Biochemist: The target is a DUF7344 domain-containing protein from Haladaptatus, possibly just one domain of it: MIRNATAPSEPSLDALFEILDNQQRRYTLYLLSEMNGGSTAFSVLVDALSDDLEIPHERLQINLHHRHLPKIADYGLIEFDPQEEIIRYQGNDRLEALLEVCQRREWD

The starting design is an 81-residue minibinder: SRLERGERVLRELAGDDKELVDVVIRAMKRAFHRVERRVDERARRRGLSPRERRREERRGFFNLVSYFASLLLAEKARRRQ

Structure prediction before any mutation:
Amino acid sequence: MIRNATAPSEPSLDALFEILDNQQRRYTLYLLSEMNGGSTAFSVLVDALSDDLEIPHERLQINLHHRHLPKIADYGLIEFDPQEEIIRYQGNDRLEALLEVCQRREWD
Amino acid sequence: SRLERGERVLRELAGDDKELVDVVIRAMKRAFHRVERRVDERARRRGLSPRERRREERRGFFNLVSYFASLLLAEKARRRQ
Repeated sequence: MIRNATAPSEPSLDALFEILDNQQRRYTLYLLSEMNGGSTAFSVLVDALSDDLEIPHERLQINLHHRHLPKIADYGLIEFDPQEEIIRYQGNDRLEALLEVCQRREWD
Repeated sequence: SRLERGERVLRELAGDDKELVDVVIRAMKRAFHRVERRVDERARRRGLSPRERRREERRGFFNLVSYFASLLLAEKARRRQ
């Protein structure tokens, strides 16, 4: 019988702070954690973020698509389908507690 | 405005199907007014601050556009079949 180590189902606290150490990733998670339906289109996310972040739309698209969404997905906090460009929010209780603190001080 | 930006995003996702886009946009505009009324009622009932009201509006609008985008993408996938 072969025993495999179980992959962590939740990121460590250090991993959560690493994810939150970037404004675009924080604002992404503020929006996604407040979704009722659990998923959204990439273009909808980019448009919503461009309202609150003074970053050129094209740069925001590139950074999210190729760097930030994949990084968040690597920790299992979202699922990102780069071909269909659909984002599904997974989250967890510890992340959402940290987001609430950050959001109050940063995003109204 | 948030409504105008939401319309623009949905038009881009819809592509060349003008009838589908117009149906979805009209439905979204009606739903947008319902979201605004519900936020207004909650703000009065709970005494929301201007900051709290803006947060509720952003949340409501983001959820609204996300919902219609999902419906539009599902319909486009169905028509390709």

Where do they meet?

Structural biologist: Every structure and binding outcome here is computed, not measured. On the binder's third helix, Phe62 rests against a largely nonpolar patch of target Leu31, Met35, Thr40, Val44 and Ala48. Binder Asn63 and Ser66 make hydrogen bonds nearby, while the first helix lays Val9 against target Val44. Around this center, binder arginines meet the target's acidic Glu34, Asp47, Asp51 and Asp108.

Biochemist: In the first round, does R59S make this a better binder?

Structural biologist: Yes, it is predicted to. On the third helix, Arg59 only leans against target Glu34, whereas serine also hydrogen-bonds to it. Binder Arg55 gains a hydrogen bond to target Gln103, and Phe62 reaches target Leu32, so the smaller residue may let the helix settle closer. R59S enters the working design.

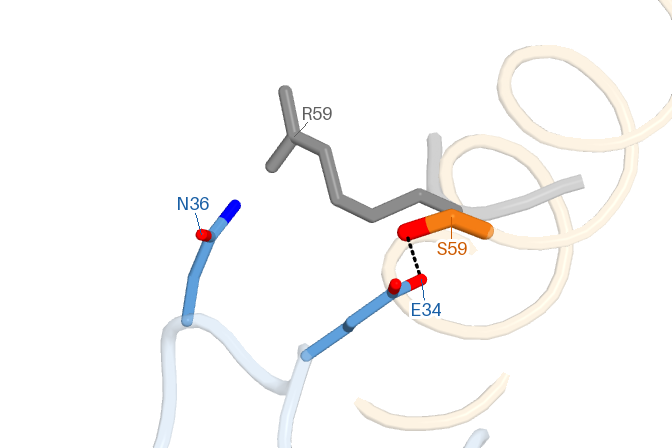
R59S beside target Glu34 and Asn36, with the old side chain gray, the new one orange and target residues blue. Only one of the repeated predictions is pictured each time, with dashes for its possible hydrogen bonds; some don't hold up in repeat predictions, and the text doesn't count them.

Biochemist: Does the R5Y variant bind less well than the working design?

Structural biologist: Yes, far less well in the prediction. Arg5, on the first helix, forms salt bridges with target Asp47 and Asp51. With tyrosine, the binder has no reliable placement, probably because a neutral ring cannot replace that charge pairing. Arg5 stays.

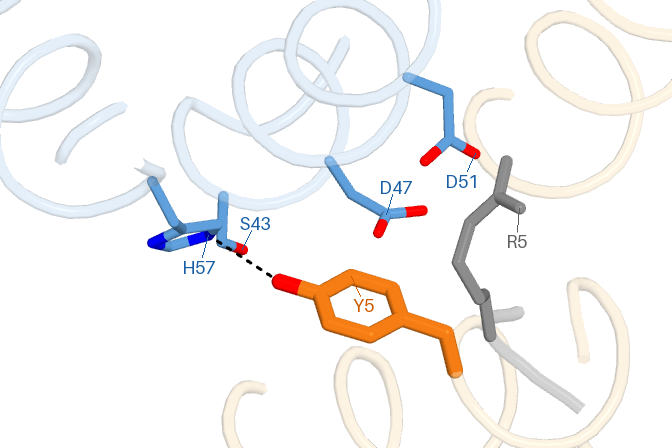
R5Y with target Ser43, Asp47, Asp51 and His57.

Biochemist: Any binding benefit from R55Q with N63D?

Structural biologist: None; the pair is a large predicted liability and is dropped. Binder Arg55 bridges to target Glu34 and Asp108, while Asn63 hydrogen-bonds to the backbone of target Glu34 and Asn36. The variant's position becomes uncertain. Both edits make the binder more negative against an acidic surface, a plausible cause, but their effects cannot be separated.

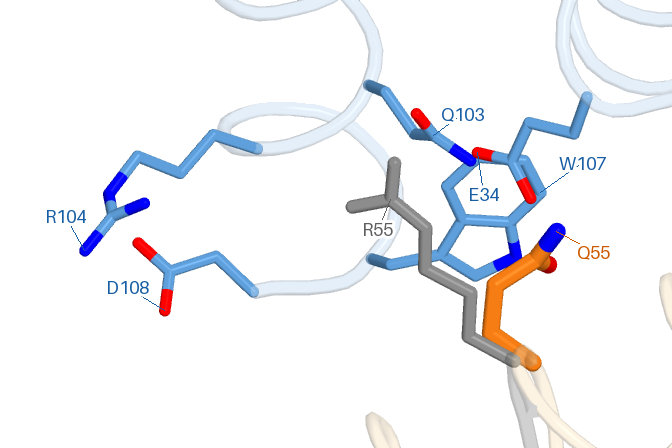
R55Q among target Glu34, Gln103, Trp107 and Asp108.

Biochemist: True or false: relative to the working design, L13Q would favor binding.

Structural biologist: False; it is expected to disfavor binding strongly. Leu13, on the first helix, only grazes target Ala41, Ser43 and Val44. Glutamine hydrogen-bonds to Ser43, and binder Arg8 gains a salt bridge with target Asp47. Those gains don't explain the decline, and leucine remains.

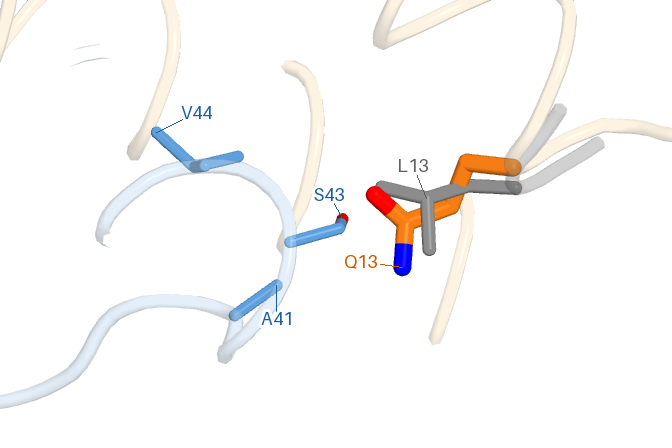
L13Q near target Ala41, Ser43 and Val44.

Biochemist: What would you anticipate from R5K together with R58L?

Structural biologist: A steep decline in predicted binding, so neither is kept. Lysine retains the charge Arg5 offers target Asp47 and Asp51, but has less reach. Leucine replaces Arg58, which lies against target Trp107 and hydrogen-bonds to its backbone. No dependable arrangement emerges, and either edit could be responsible.

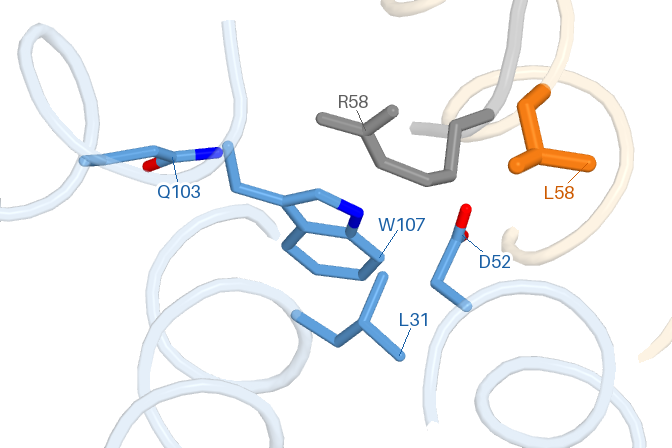
R58L, overlaid on the earlier design's pose, with target Leu31, Asp52, Gln103 and Trp107.

Biochemist: Does R58Q alone weaken or strengthen the association?

Structural biologist: It greatly weakens the modelled association, again leaving the placement unresolved. This isolates binder Arg58, which stays. Glutamine can donate hydrogen bonds, so I infer that arginine's length or charge matters beside target Trp107.

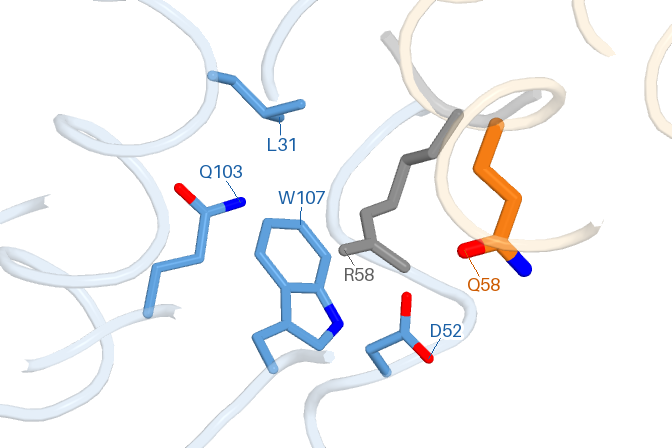
R58Q, superimposed on the earlier design's pose, with target Leu31, Asp52, Gln103 and Trp107.

Biochemist: Do R54N and R80N make a better binder?

Structural biologist: No, a far worse one by prediction. On the third helix, Arg54 brushes target Asp108 and Arg80 pairs with target Glu84; neither asparagine holds a lasting contact. Binder Arg55 also trades target Glu34 and Gln103 for Trp107, although Arg58 gains a bridge to target Asp52. Losing positive charge may be the cost. Both arginines stay.

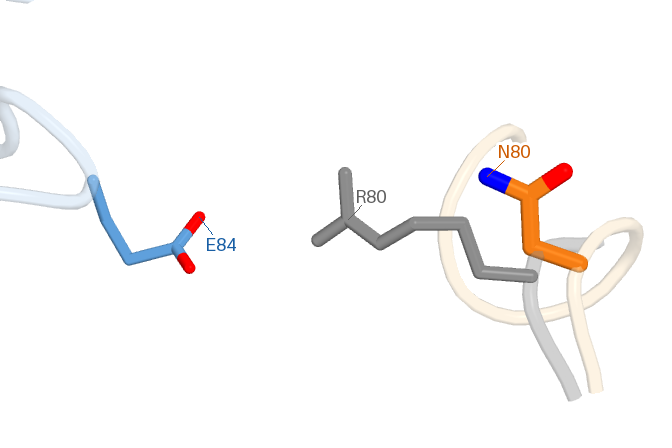
R80N beside target Glu84.

Biochemist: Does the S70Q variant bind less well than the working design?

Structural biologist: Yes, computed binding falls, so it is set aside. Ser70, on the third helix, just reaches target Ser39, and glutamine sits more fully against it. Far along the helix, binder Arg51 loses its hydrogen bond to the backbone of target Asp108, which may offset the added contact.

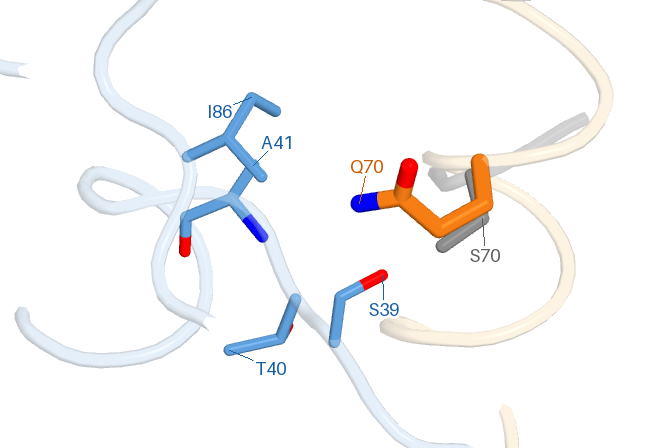
S70Q with target Ser39, Thr40, Ala41 and Ile86.

Biochemist: Any benefit from combining L13D and A69F?

Structural biologist: None; predicted binding suffers badly, and both are discarded. Binder Leu13 and Ala69 approach target Ala41 and Val44 lightly from different helices, and the variant cannot be placed with confidence. A new charge or a bulky ring might disturb that junction, but this round cannot say which.

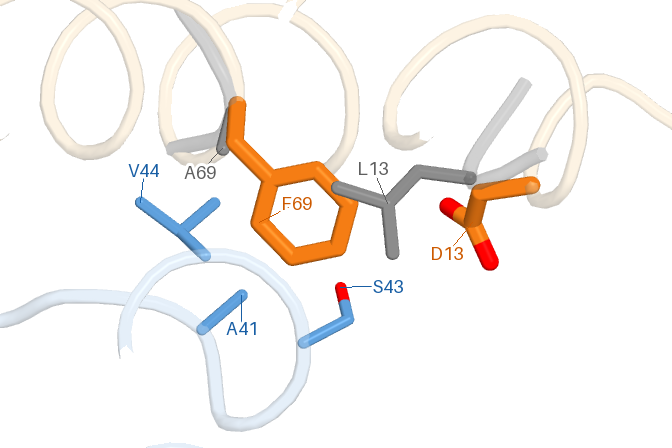
A69F and L13D, laid onto the earlier design's pose, with target Ala41, Ser43 and Val44.

Biochemist: True or false: R46E with S59R would favor binding.

Structural biologist: False; the pair is predicted to disfavor it. Position 46, on the second helix, has no stable target contact either way. Restored Arg59 hydrogen-bonds to target Asn36 in place of serine's bond to Glu34. The loss fits the first round, though the charge reversal at 46 may contribute. Neither is adopted.

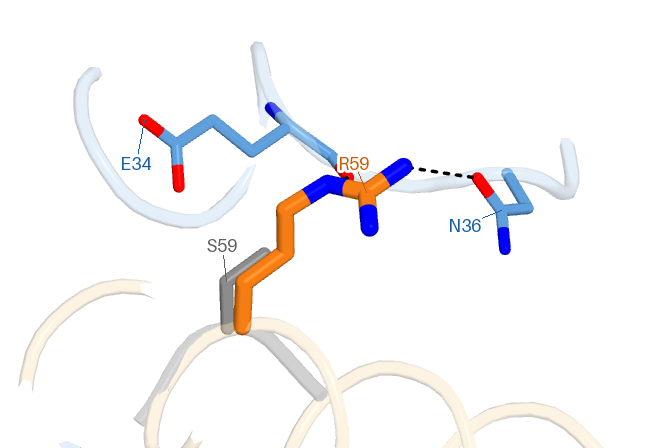
S59R beside target Glu34 and Asn36.

Biochemist: What outcome would you anticipate for S70F?

Structural biologist: A decline in modelled binding, so serine remains. Like glutamine, phenylalanine turns a glancing contact with target Ser39 into a fuller one. Apparently, more bulk against that residue is not enough.

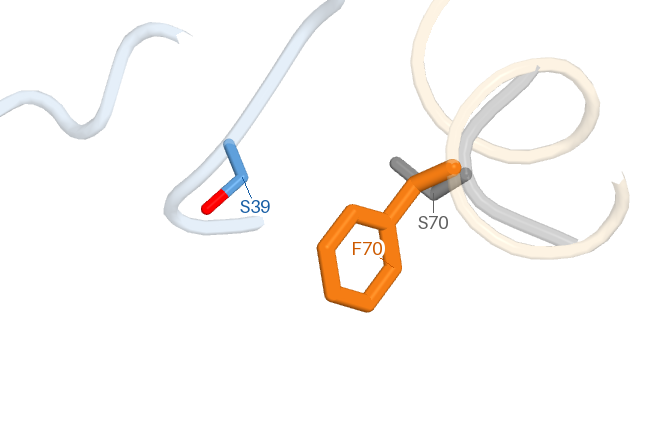
S70F beside target Ser39.

Biochemist: Do S59I and S70V together weaken or strengthen the association?

Structural biologist: They strengthen it in the prediction, and both join the working design. Ile59 gives up serine's hydrogen bond but touches target Glu34 and Trp107. Val70 lies against target Thr40 as well as Ser39. Binder Arg58 gains a bridge to target Asp52, Arg55 exchanges its Glu34 bridge for contact with Trp107, and Arg5 and Arg51 lose some contact. Compact, branched side chains may fit these surfaces well, though neither edit earns the credit alone.

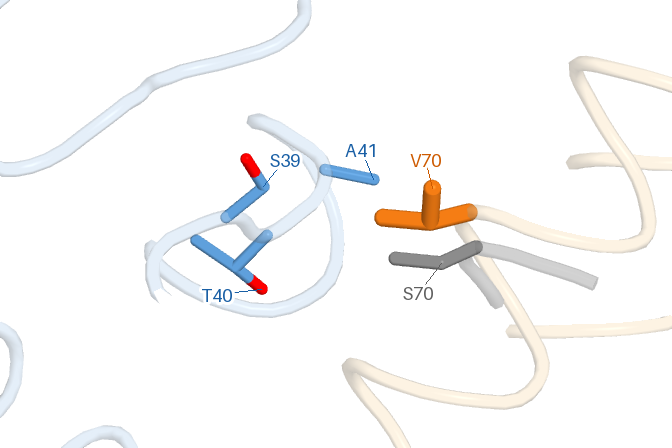
S70V with target Ser39, Thr40 and Ala41.

Biochemist: Does F62A with V70I make a better binder?

Structural biologist: No, predicted binding is far worse, without a trustworthy pose. Binder Phe62 spans target Leu31, Met35, Thr40, Val44, Leu45 and Ala48, which alanine's methyl group could not cover. That is the likelier cause, but enlarging Val70 beside target Ser39 and Thr40 may also matter. Both edits are dropped.

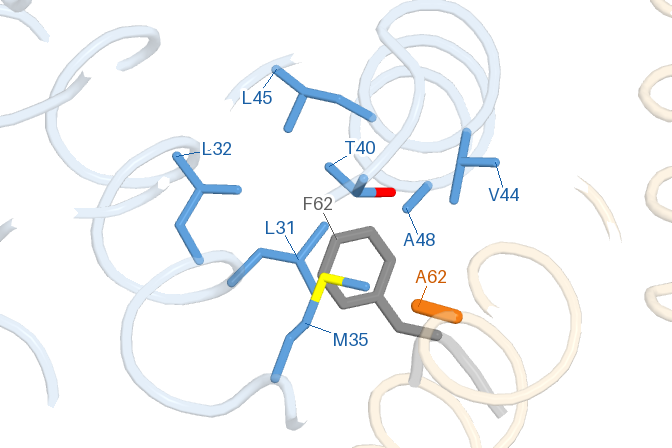
F62A among target Leu31, Met35, Thr40, Val44, Leu45 and Ala48.

Biochemist: Does the variant with R8Q and N63E bind less well?

Structural biologist: No, about as well, as modelled. On the first helix, Gln8 loses arginine's faint contact with target Asp47. Binder Glu63 still rests on target Met35 and Asn36, keeping the backbone hydrogen bond to Asn36 but not Glu34. Binder Arg55 regains its Glu34 bridge while easing off target Asp108, perhaps compensating. The working design is unchanged.

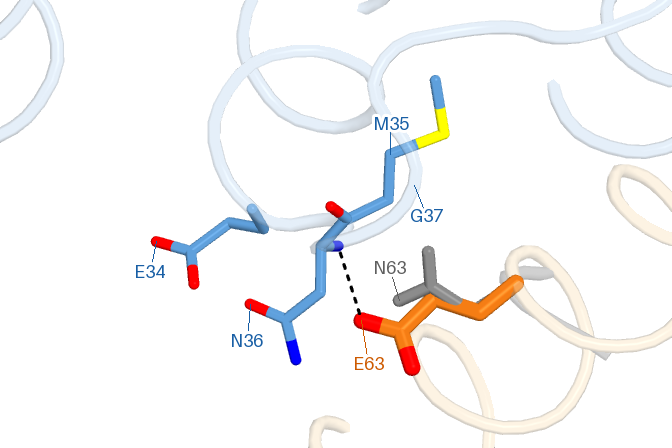
N63E with target Glu34, Met35, Asn36 and Gly37.

Biochemist: Any binding benefit from V9I with A74E?

Structural biologist: Yes, a predicted benefit, and both carry forward. On the first helix, Ile9 keeps valine's contacts with target Val44 and Asp47 but loses Ser43. On the third, Glu74 skims target Ile86, where alanine had no steady partner, and Phe62 loses target Leu45. Isoleucine may fill its space better, but the contacts don't clearly explain the gain or assign it to either edit.

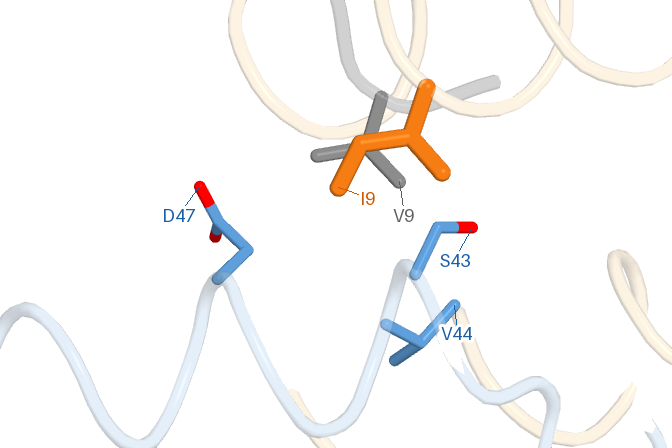
V9I with target Ser43, Val44 and Asp47.

Biochemist: True or false: L13D by itself would now favor binding.

Structural biologist: False; computed binding is essentially unaffected, so Leu13 stays. Aspartate replaces light contacts with target Ala41 and Ser43 with a hydrogen bond to Ser43. That casts suspicion on A69F in the earlier pair, although the working design has since changed. Glutamine also bonded to Ser43 and fared badly, so this bond is a poor guide.

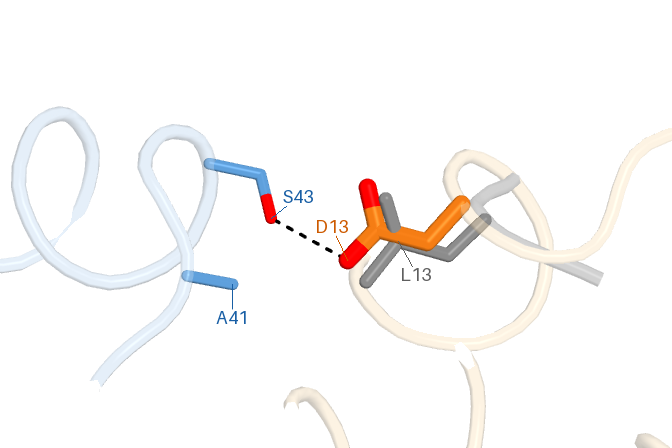
L13D near target Ala41 and Ser43.

Biochemist: What would you anticipate from R55H with S66A?

Structural biologist: A decline in predicted binding, so neither is retained. His55 stays against target Trp107 but offers Glu34 a hydrogen bond where the working design has a salt bridge. Ala66 still touches target Thr40 without serine's hydrogen bond. Binder Ile59 loses Trp107, while Arg51 bonds to that residue's backbone. Weaker polar pairing at either edited site could account for the result.

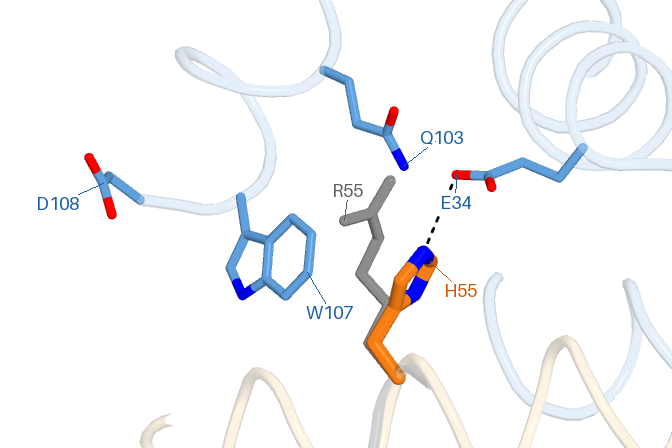
R55H among target Glu34, Gln103, Trp107 and Asp108.

Biochemist: Does A77K weaken or strengthen the association?

Structural biologist: Neither, according to the prediction. Ala77, late in the third helix, has no consistent target contact. Lysine reaches target Glu84 but forms no salt bridge, and such a peripheral touch may be worth little. Alanine stays.

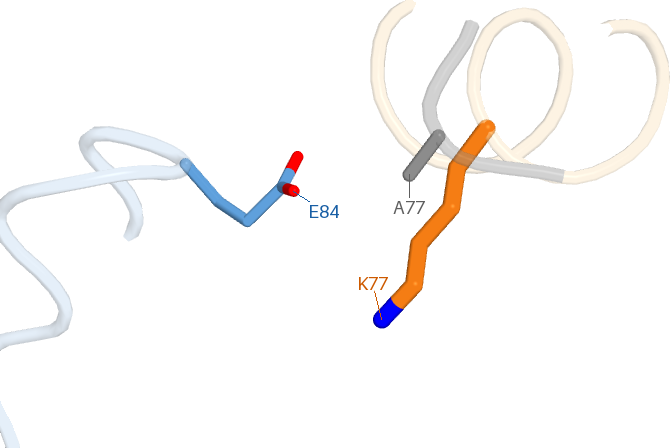
A77K beside target Glu84.

Biochemist: Which design comes out best overall?

Structural biologist: The one carrying V9I, R59I, S70V and A74E, which has a confidently modelled interface and is predicted to bind far better than the start: SRLERGERILRELAGDDKELVDVVIRAMKRAFHRVERRVDERARRRGLSPRERRREERIGFFNLVSYFAVLLLEEKARRRQ

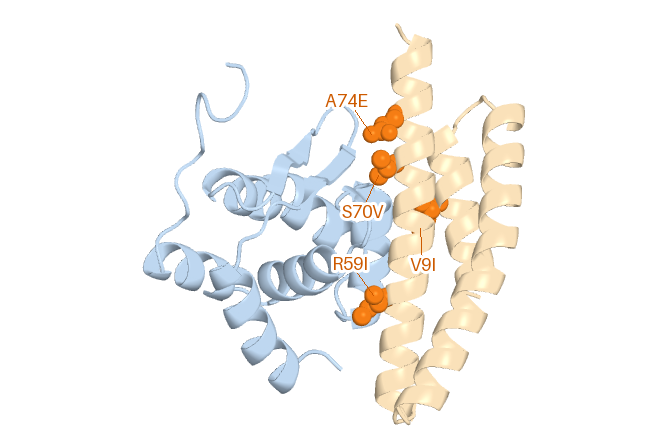
The final complex, with the target pale blue, the binder pale orange and the side chains changed by V9I, R59I, S70V and A74E as orange spheres.

Biochemist: So what does this target want from a binder?

Structural biologist: The predictions favor a nonpolar center bordered by positive charge. Binder Phe62 supplies a large ring for the patch around target Met35 and Val44, supported by branched residues: Ile9 and Val65 on target Val44, Ile59 on Glu34 and Trp107, and Val70 on Ser39 and Thr40. The edits at 9, 59 and 70 that supply these were each favored as part of a pair. Binder positions 63 and 66 appear to suit hydrogen-bonding side chains, facing the target's Asn36 backbone and Thr40.

At the border, the predictions favor binder Arg5 against target Asp47 and Asp51, Arg58 against Asp52, Arg55 against Glu34 and Arg51 against Asp108, with single edits supporting the first two most directly. They argue against removing those arginines, putting glutamine or phenylalanine at 70 and, with less certainty, shrinking Phe62. Added negative charge is tolerated in places, so the location of a charge seems to count for more than the total, and an extra contact at the edge is no assurance of better predicted binding.